The target is a YkgJ family cysteine cluster protein from a Candidatus Bathyarchaeota archaeon. Its site spans several strands bearing aromatic, aliphatic and acidic side chains, bordered by loops with many charged residues.

Target sequence: MDEPTYYLGHLNYSKDGVEEEIEFFYPSNVEWKCVHCGACCGDVGDRVRMIRLLDKDLDRIKATGEYDFFDDWDEGSFSTLMKKVDGKCVFLTEEGCRIYDDRALLCRMYPFWLERQEDIFVFGVDKGCPGTEKGEPLDEDFFRTLLKMALESMDY

The starting design is an 86-residue minibinder: MKLRFELSDEELKVMRKAFIKLGRFLFRKFGNKDVRFIYYKKDDDLFDDGDDVSAMILEFFPNDDFYLRFELDFEDKYFEIELKRR

Here is the predicted structure of the unmutated complex.
């Protein structure tokens, strides 16, 4: 897959009655659809997959009846780390993630990731996701929704 | 014509921020048709594990005859400006 061309997008973000216009760069012309392959759920070769969890991620997953799926982690807004067995997320099955609908933020954003440069956000895309080049082309609305979800989850 | 400036690690950090702000300015001023931004991530990375950006390219097309190409390369550590014909 060739590197995507990026466009500038806009999000009107509301928090506590205060509105802020947030700008972000997003990859244009990317097609993507999750194919439930589980590639994002574990180490690949010598690459270590670290699924960092927000407190909100812990609360959401615990509310489904799960427990003992995390270890301590101390870095910024992410307080814990998803446990792995043999380099794979404890929730990975042969059919994919068994808690798919309740995934952590980082898993829900995959294959996209988010970088912040002062007051601008930049999306990236992991070209290794088998779901890339599947589905319909993603537009600004898709990335705006994704950014909003990420910002709300992280208490931006 | 091509000008290339080698950068230190400290200069790369500064230039990363400046480059993205330049992109924002060009898109605000000229729109999507006259500006192109390309953001390279390493192809062998399955997941984002930090600063895995390999390069950024901005291209500005002010007319039908030529365009300006800006490149910031994090692997080879340079900033480049090139005037190219279309």
């Amino acid at each position: 897959m060739d590197e995507p061309t990026y466009y500038l997008g806009h999000l009107n973000y509301s928090k506590d009655g205060v509105e802020e216009e947030i700008e972000f760069f997003y990859p244009s012309n990317v097609e993507w659809k999750c194919v439930h392959c589980g590639a994002c759920c574990g180490d690949v070769g010598d690459r270590v997959r670290m699924i960092r969890l927000l407190d909100k991620d812990l609360d959401r997953i615990k509310a489904t009846g799960e427990y003992d799926f995390f270890d301590d982690w101390d870095e910024g807004s992410f307080s814990t780390l998803m446990k792995k067995v043999d380099g794979k997320c404890v929730f990975l099955t042969e059919e994919g993630c068994r808690i798919y609908d309740d995934r952590a933020l980082l898993c829900r954003m995959y294959p996209f990731w988010l970088e912040r440069q002062e007051d601008i956000f930049v999306f990236g895309v992991d070209k290794g996701c088998p779901g890339t080049e599947k589905g319909e082309p993603l537009d600004e609305d898709f990335f705006r929704t994704l950014l909003k979800m990420a910002l709300e989850s992280m208490d931006y | 014509m091509k000008l290339r400036f080698e950068l230190s690690d400290e200069e790369l950090k500064v230039m990363r921020k400046a480059f993205i702000k330049l992109g924002r300015f060009l898109f605000r001023k000229f729109g999507n048709k006259d500006v192109r931004f390309i953001y390279y991530k390493k192809d062998d990375d399955l997941f984002d594990d930090g600063d895995d950006v390999s390069a950024m390219i901005l291209e500005f097309f002010p007319n039908d005859d030529f365009y300006l190409r800006f490149e910031l390369d994090f692997e080879d550590k340079y900033f480049e400006i090139e005037l190219k014909r279309r």

All structures and binding effects here are model predictions, and experiments might show something different. Each variant is built on, and compared with, the best design so far, called the working design. Mutated residues belong to the binder, and their contact partners to the target.

The first variant changes Phe37 to Pro and Phe47 to Pro. Phe37, in the binder's second strand, pairs its backbone with target Tyr6 and rests against Tyr6 and Phe25, while loop residue Phe47 touches Arg49. The predicted effect is strongly negative, and no reliable pose emerges. Proline lacks an amide hydrogen and probably disrupts the strand pairing, though either mutation could contribute.

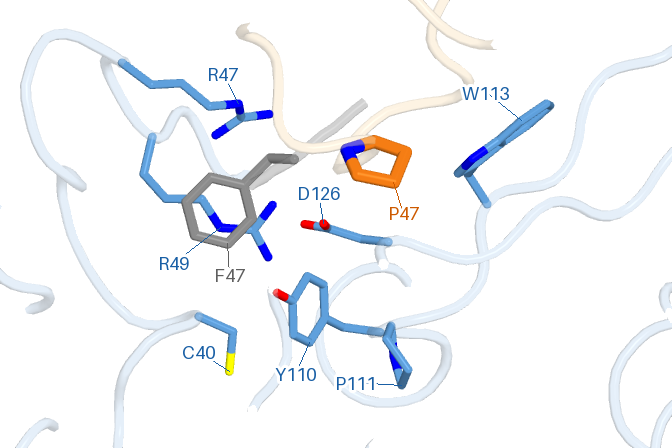
Phe47 to Pro, with the old side chain in gray, the new in orange, and target residues including Arg49, Tyr110 and Trp113 in blue. Dashes in these pictures mark polar contacts in a single prediction; the description keeps to bonds found in a majority of the models.

Arg36 to Tyr and Phe47 to Tyr replace residues lying against target Thr5 and Arg49, respectively. Predicted binding is essentially unchanged. Both tyrosines only graze the target, and a new contact between binder Leu46 and target Tyr110 may offset the lost packing.

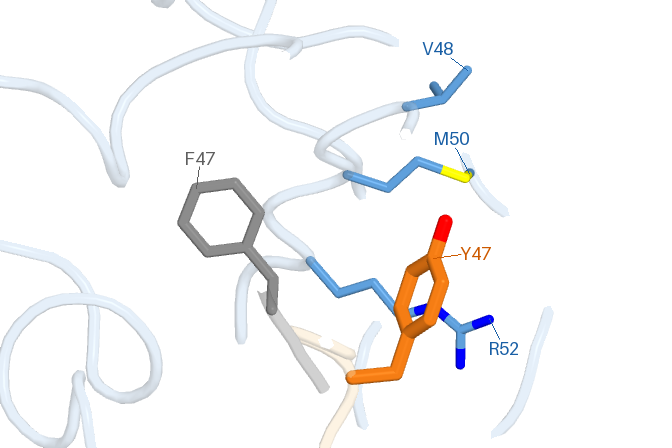
Phe47 to Tyr near target Val48, Met50 and Arg52, with the old binder overlaid on the new pose.

Lys21 to Arg alters a residue of the first helix that forms a salt bridge with target Glu118. The calculation has no clear preference. Arg21 reaches both Glu118 and Asp119, and binder Lys17 also pairs with Glu118, suggesting that extra salt bridges to this acidic loop add little.

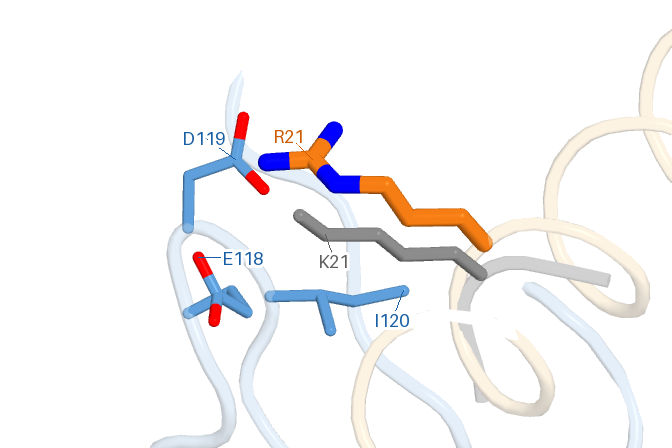
Lys21 to Arg beside target Glu118, Asp119 and Ile120.

Ile38 to Tyr, Tyr39 to Asn and Tyr40 to Arg rewrite part of the second strand. Ile38 brushes target Glu3 and Pro4, Tyr40 touches Glu3, and Tyr39 contacts Tyr6, Trp113 and Val122 while hydrogen bonding to Glu115. The variant is predicted to bind worse. Its placement is uncertain, and losing the Tyr39 ring is one plausible cause.

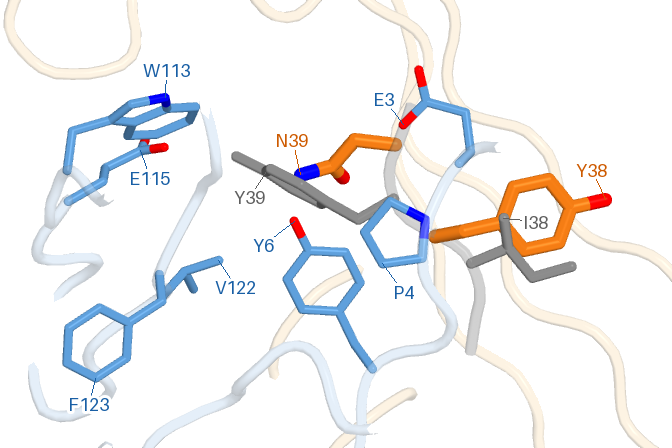
Tyr39 to Asn and Ile38 to Tyr near target Pro4, Tyr6, Trp113 and Val122.

Asp44 to Trp replaces a loop residue that holds target Arg47 through a salt bridge and a backbone hydrogen bond. The mutation is predicted to stabilize the complex and enters the working design. The pose shifts, with Trp44 lying against target Trp113, Glu115, Phe123 and Gly124, and binder Arg16 and Tyr39 hydrogen bonding to target Gln117. Burying the large ring probably outweighs the losses, which include binder Ile20's contact with target Phe25.

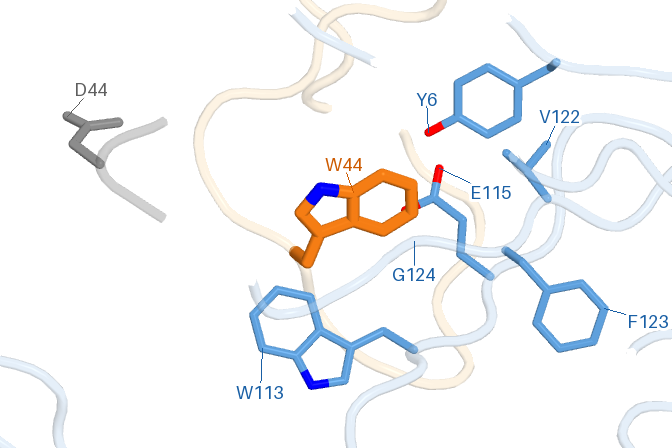
Asp44 to Trp near target Trp113, Glu115, Phe123 and Gly124, with the old binder overlaid on the new pose.

Tyr39 to Phe comes with Asp48 to Ser. In this pose Tyr39 hydrogen bonds to target Glu115 and Gln117, and Asp48 pairs its backbone with Arg116. The calculation disfavors the variant. Phe39 sits against Tyr6, Phe25 and Val122 but has no hydroxyl, and Ser48 only skims Glu115, so lost hydrogen bonds at either position may be responsible.

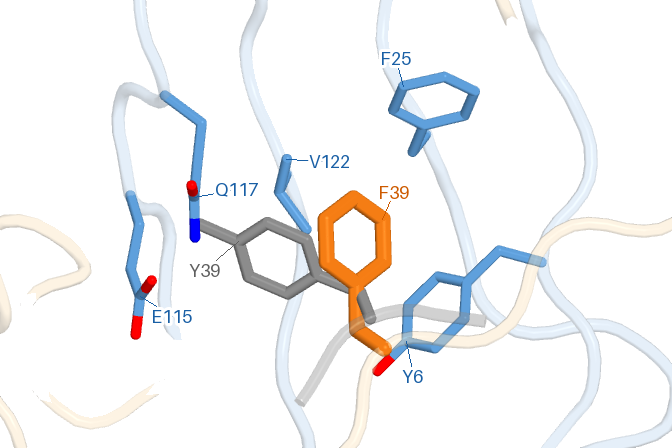
Tyr39 to Phe among target Tyr6, Phe25, Glu115, Gln117 and Val122.

Lys41 to Ile changes a strand residue that forms a salt bridge with target Glu115. The result is inferior by the score. Ile41 meets Trp113, but the pose shifts and binder Tyr39 lets go of target Gln117. The lysine's charge seems to support the arrangement adopted with Trp44.

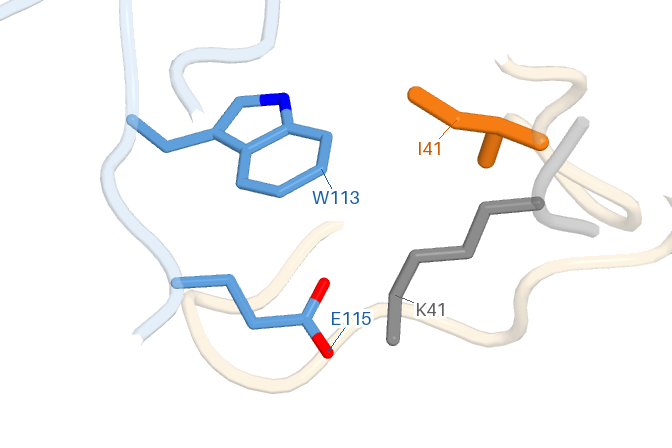
Lys41 to Ile beside target Trp113 and Glu115.

Phe37 to Gln and Gly50 to Ala alter the ring against target Tyr6 and Phe25 and a loop residue whose backbone bonds to Gln117. Together they are predicted to destabilize the complex greatly, leaving no dependable pose. Polar glutamine is probably a poor match for the aromatic patch, although alanine could also restrict the loop.

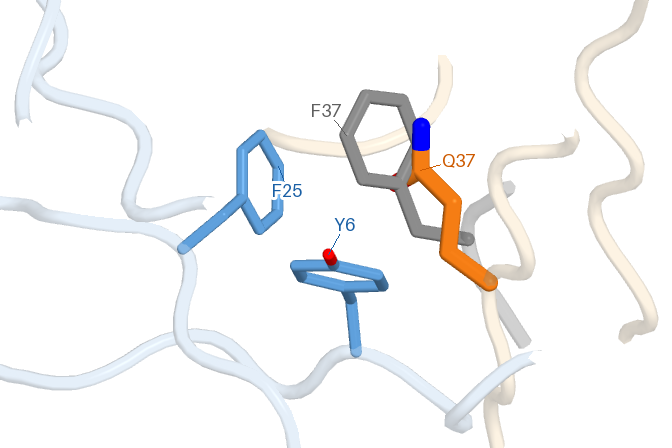
Phe37 to Gln beside target Tyr6 and Phe25.

Lys21 to Arg returns in the Trp44 design, where Lys21 has no consistent target partner. The predicted effect is neutral, and the lysine stays. Arginine finds no lasting partner either, which fits the unchanged result.

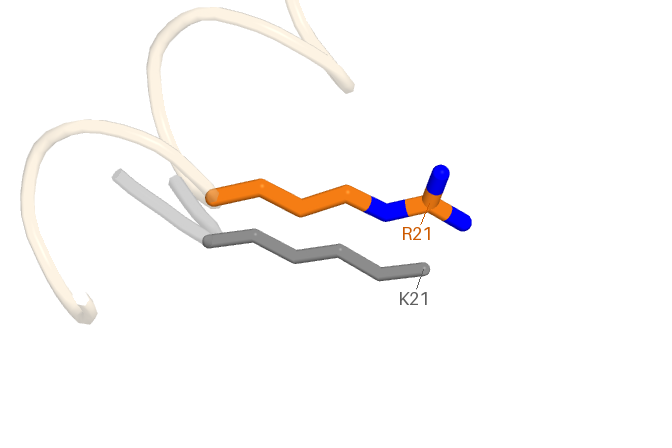
Lys21 to Arg, with no target residue near enough to draw.

Arg24 to His replaces a helix residue that bridges target Glu23 and Asp119 and leans on Ile120. This variant is predicted to bind worse and cannot be placed reliably. Histidine, shorter and mostly uncharged, probably cannot engage both carboxylates.

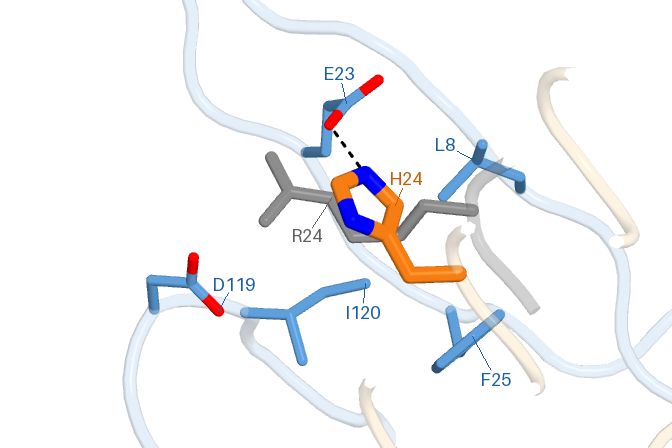
Arg24 to His near target Glu23, Asp119 and Ile120.

Lys17 to Tyr is paired with Lys41 to Ile. Lys17 lies against target Glu118, and Lys41 bridges to Glu115. The predicted effect is negative, with no trustworthy pose. Removing positive charges beside acidic residues may be costly here, but the tyrosine's share is unclear.

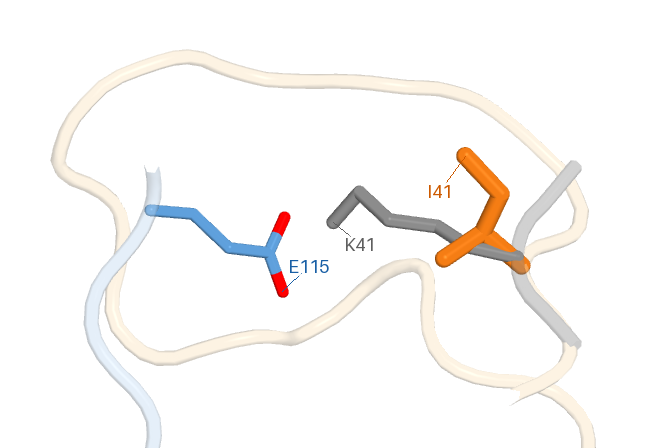
Lys41 to Ile near target Glu115, with the variant overlaid on the earlier pose.

Arg24 to Tyr puts a ring in place of the side chain linking target Glu23 and Asp119. The calculation strongly disfavors it and yields no settled pose. As with histidine, the likely problem is the loss of a long, positively charged side chain.

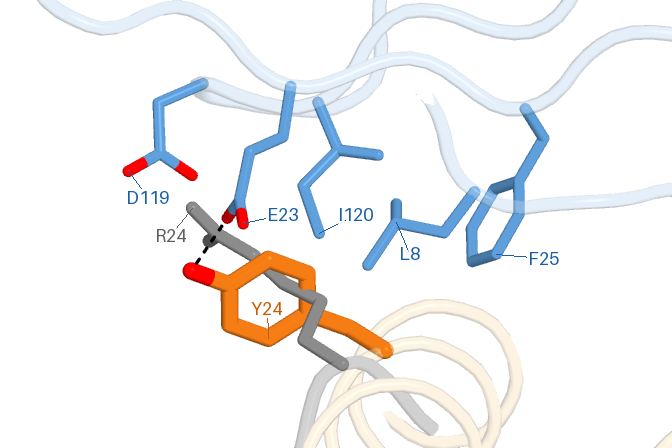
Arg24 to Tyr near target Glu23, Phe25, Asp119 and Ile120.

Phe27 to Tyr, Phe37 to Lys and Leu46 to Ile come together. Helix residue Phe27 contacts target Tyr7, Leu8 and Phe25, Phe37 contacts Tyr6 and Phe25, and Leu46 touches Leu106 and Trp113. The variant is far inferior by the score, and its pose is unresolved. A hydroxyl and a charge may be poorly tolerated around target Phe25, though no mutation is isolated.

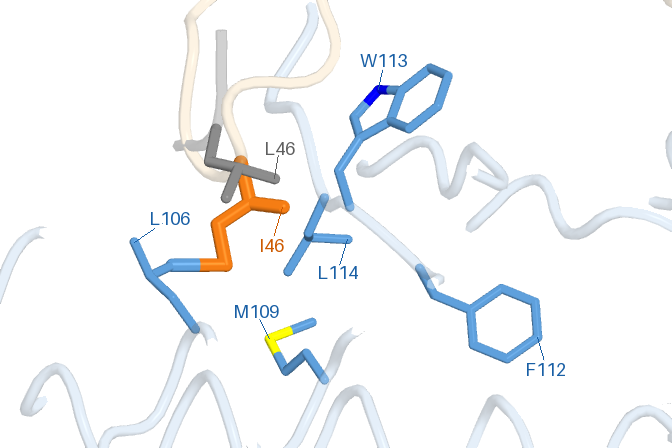
Leu46 to Ile near target Leu106, Met109 and Trp113.

Another variant combines Ile20 to Leu, Trp44 to Ser and Gly50 to Pro. Helix residue Ile20 and the Gly50 backbone both contact target Gln117, while Trp44 covers Trp113 and its neighbors. The combination is predicted to bind better and becomes the working design. The pose shifts again: Leu20 reaches Phe25 and Val122 as well as Gln117, and binder Arg16 and Lys21 regain salt bridges to target Glu115 and Glu118. Ser44 and Pro50 make only glancing contact. A better seated helix may explain the gain, but the credit cannot be divided.

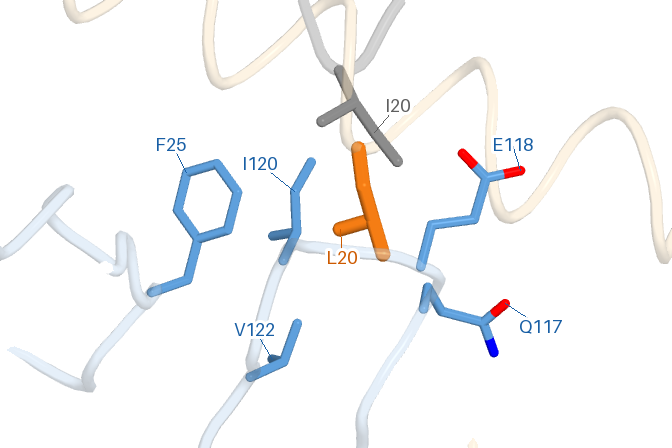
Ile20 to Leu among target Phe25, Gln117, Ile120 and Val122.

Tyr39 to Leu is next combined with Lys41 to Ile. Tyr39 touches target Tyr6 and Val122 and bonds to Glu115, while Lys41 now rests on Trp113, near the like charge of Arg47. The predicted effect is strongly positive, and both mutations are carried forward. Leu39 keeps the Tyr6 contact and pairs its backbone with Pro4, and Ile41 lies on Trp113 with a backbone hydrogen bond to Lys127. Added backbone bonding and relief of charge repulsion are plausible reasons. Since Ile41 is disfavored in the Trp44 design, its value appears to depend on the pose or on neighboring mutations.

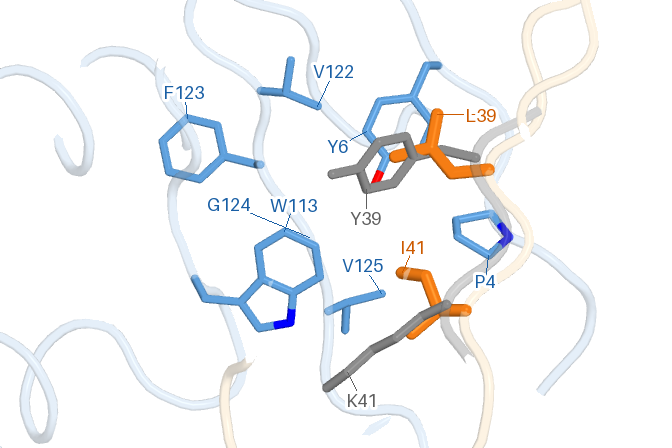
Lys41 to Ile and Tyr39 to Leu near target Pro4, Tyr6, Trp113 and Val122.

Phe37 to Arg and Leu39 to Ile change the residues whose backbones pair with target Tyr6 and Pro4. Predicted binding is much worse, and no convincing pose is found. A charge against the Tyr6 and Phe25 rings is a likely cause, although isoleucine's branching may also matter.

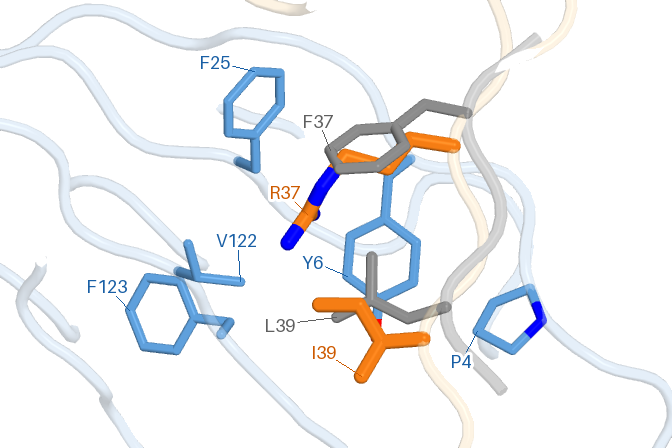
Phe37 to Arg and Leu39 to Ile near target Pro4, Tyr6 and Phe25.

Phe27 to Leu, Phe37 to Leu and Leu46 to Ala replace both rings beside target Phe25 and a loop residue touching Val48. The calculation heavily disfavors the variant. Leu37 retains the same partners, but Leu27 loses Tyr7, Ala46 has no lasting contact, and hydrogen bonds from binder Asn32 and Leu39 to target Leu8 and Pro4 disappear. Hydrophobic character alone seems insufficient when all three side chains shrink.

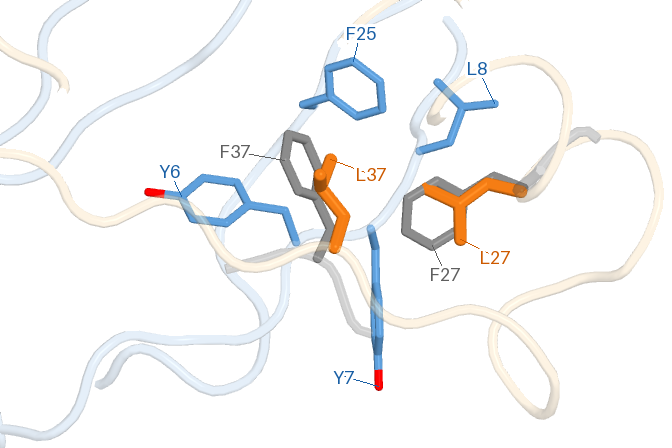
Phe37 to Leu and Phe27 to Leu beside target Tyr6, Tyr7, Leu8 and Phe25.

The best design overall carries Ile20 to Leu, Tyr39 to Leu, Lys41 to Ile, Asp44 to Ser and Gly50 to Pro. It is predicted to bind far better than the start, with a confidently modelled interface.

Its sequence is: MKLRFELSDEELKVMRKAFLKLGRFLFRKFGNKDVRFILYIKDSDLFDDPDDVSAMILEFFPNDDFYLRFELDFEDKYFEIELKRR

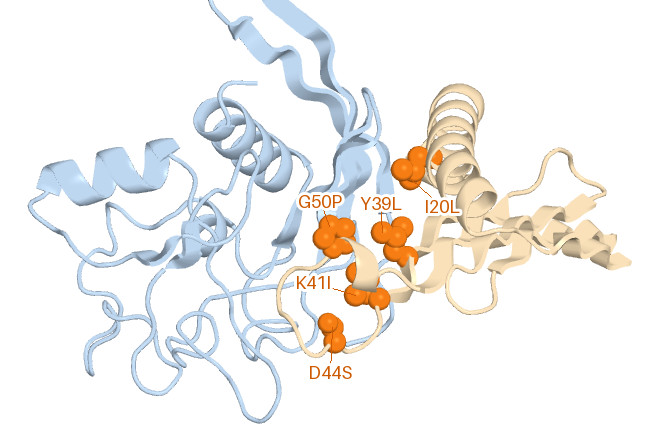
The final complex, with the target in pale blue, the binder in pale orange, and side chains that differ from the start as orange spheres.

The predictions favor a binder that covers target Tyr6, Tyr7, Leu8 and Phe25 with Phe27 and Phe37, with Leu20 alongside, although these positions are only changed in combination with others. They favor a strand that pairs with the backbone of target Pro4 and Tyr6 and, in the final pose, presents aliphatic Leu39 and Ile41 to target Tyr6 and Trp113. On the helix, binder Arg24 is the best supported charge, linking target Glu23 and Asp119, whereas position 21 accepts lysine or arginine. The binder's loop completes the modelled interface, with Ser44 bonding to target Arg47, Phe47 against Tyr110 and Pro50 against Trp113. The calculations argue against proline or polar residues at 37, shrinking positions 27, 37 and 46 together, and trading Arg24 for a ring.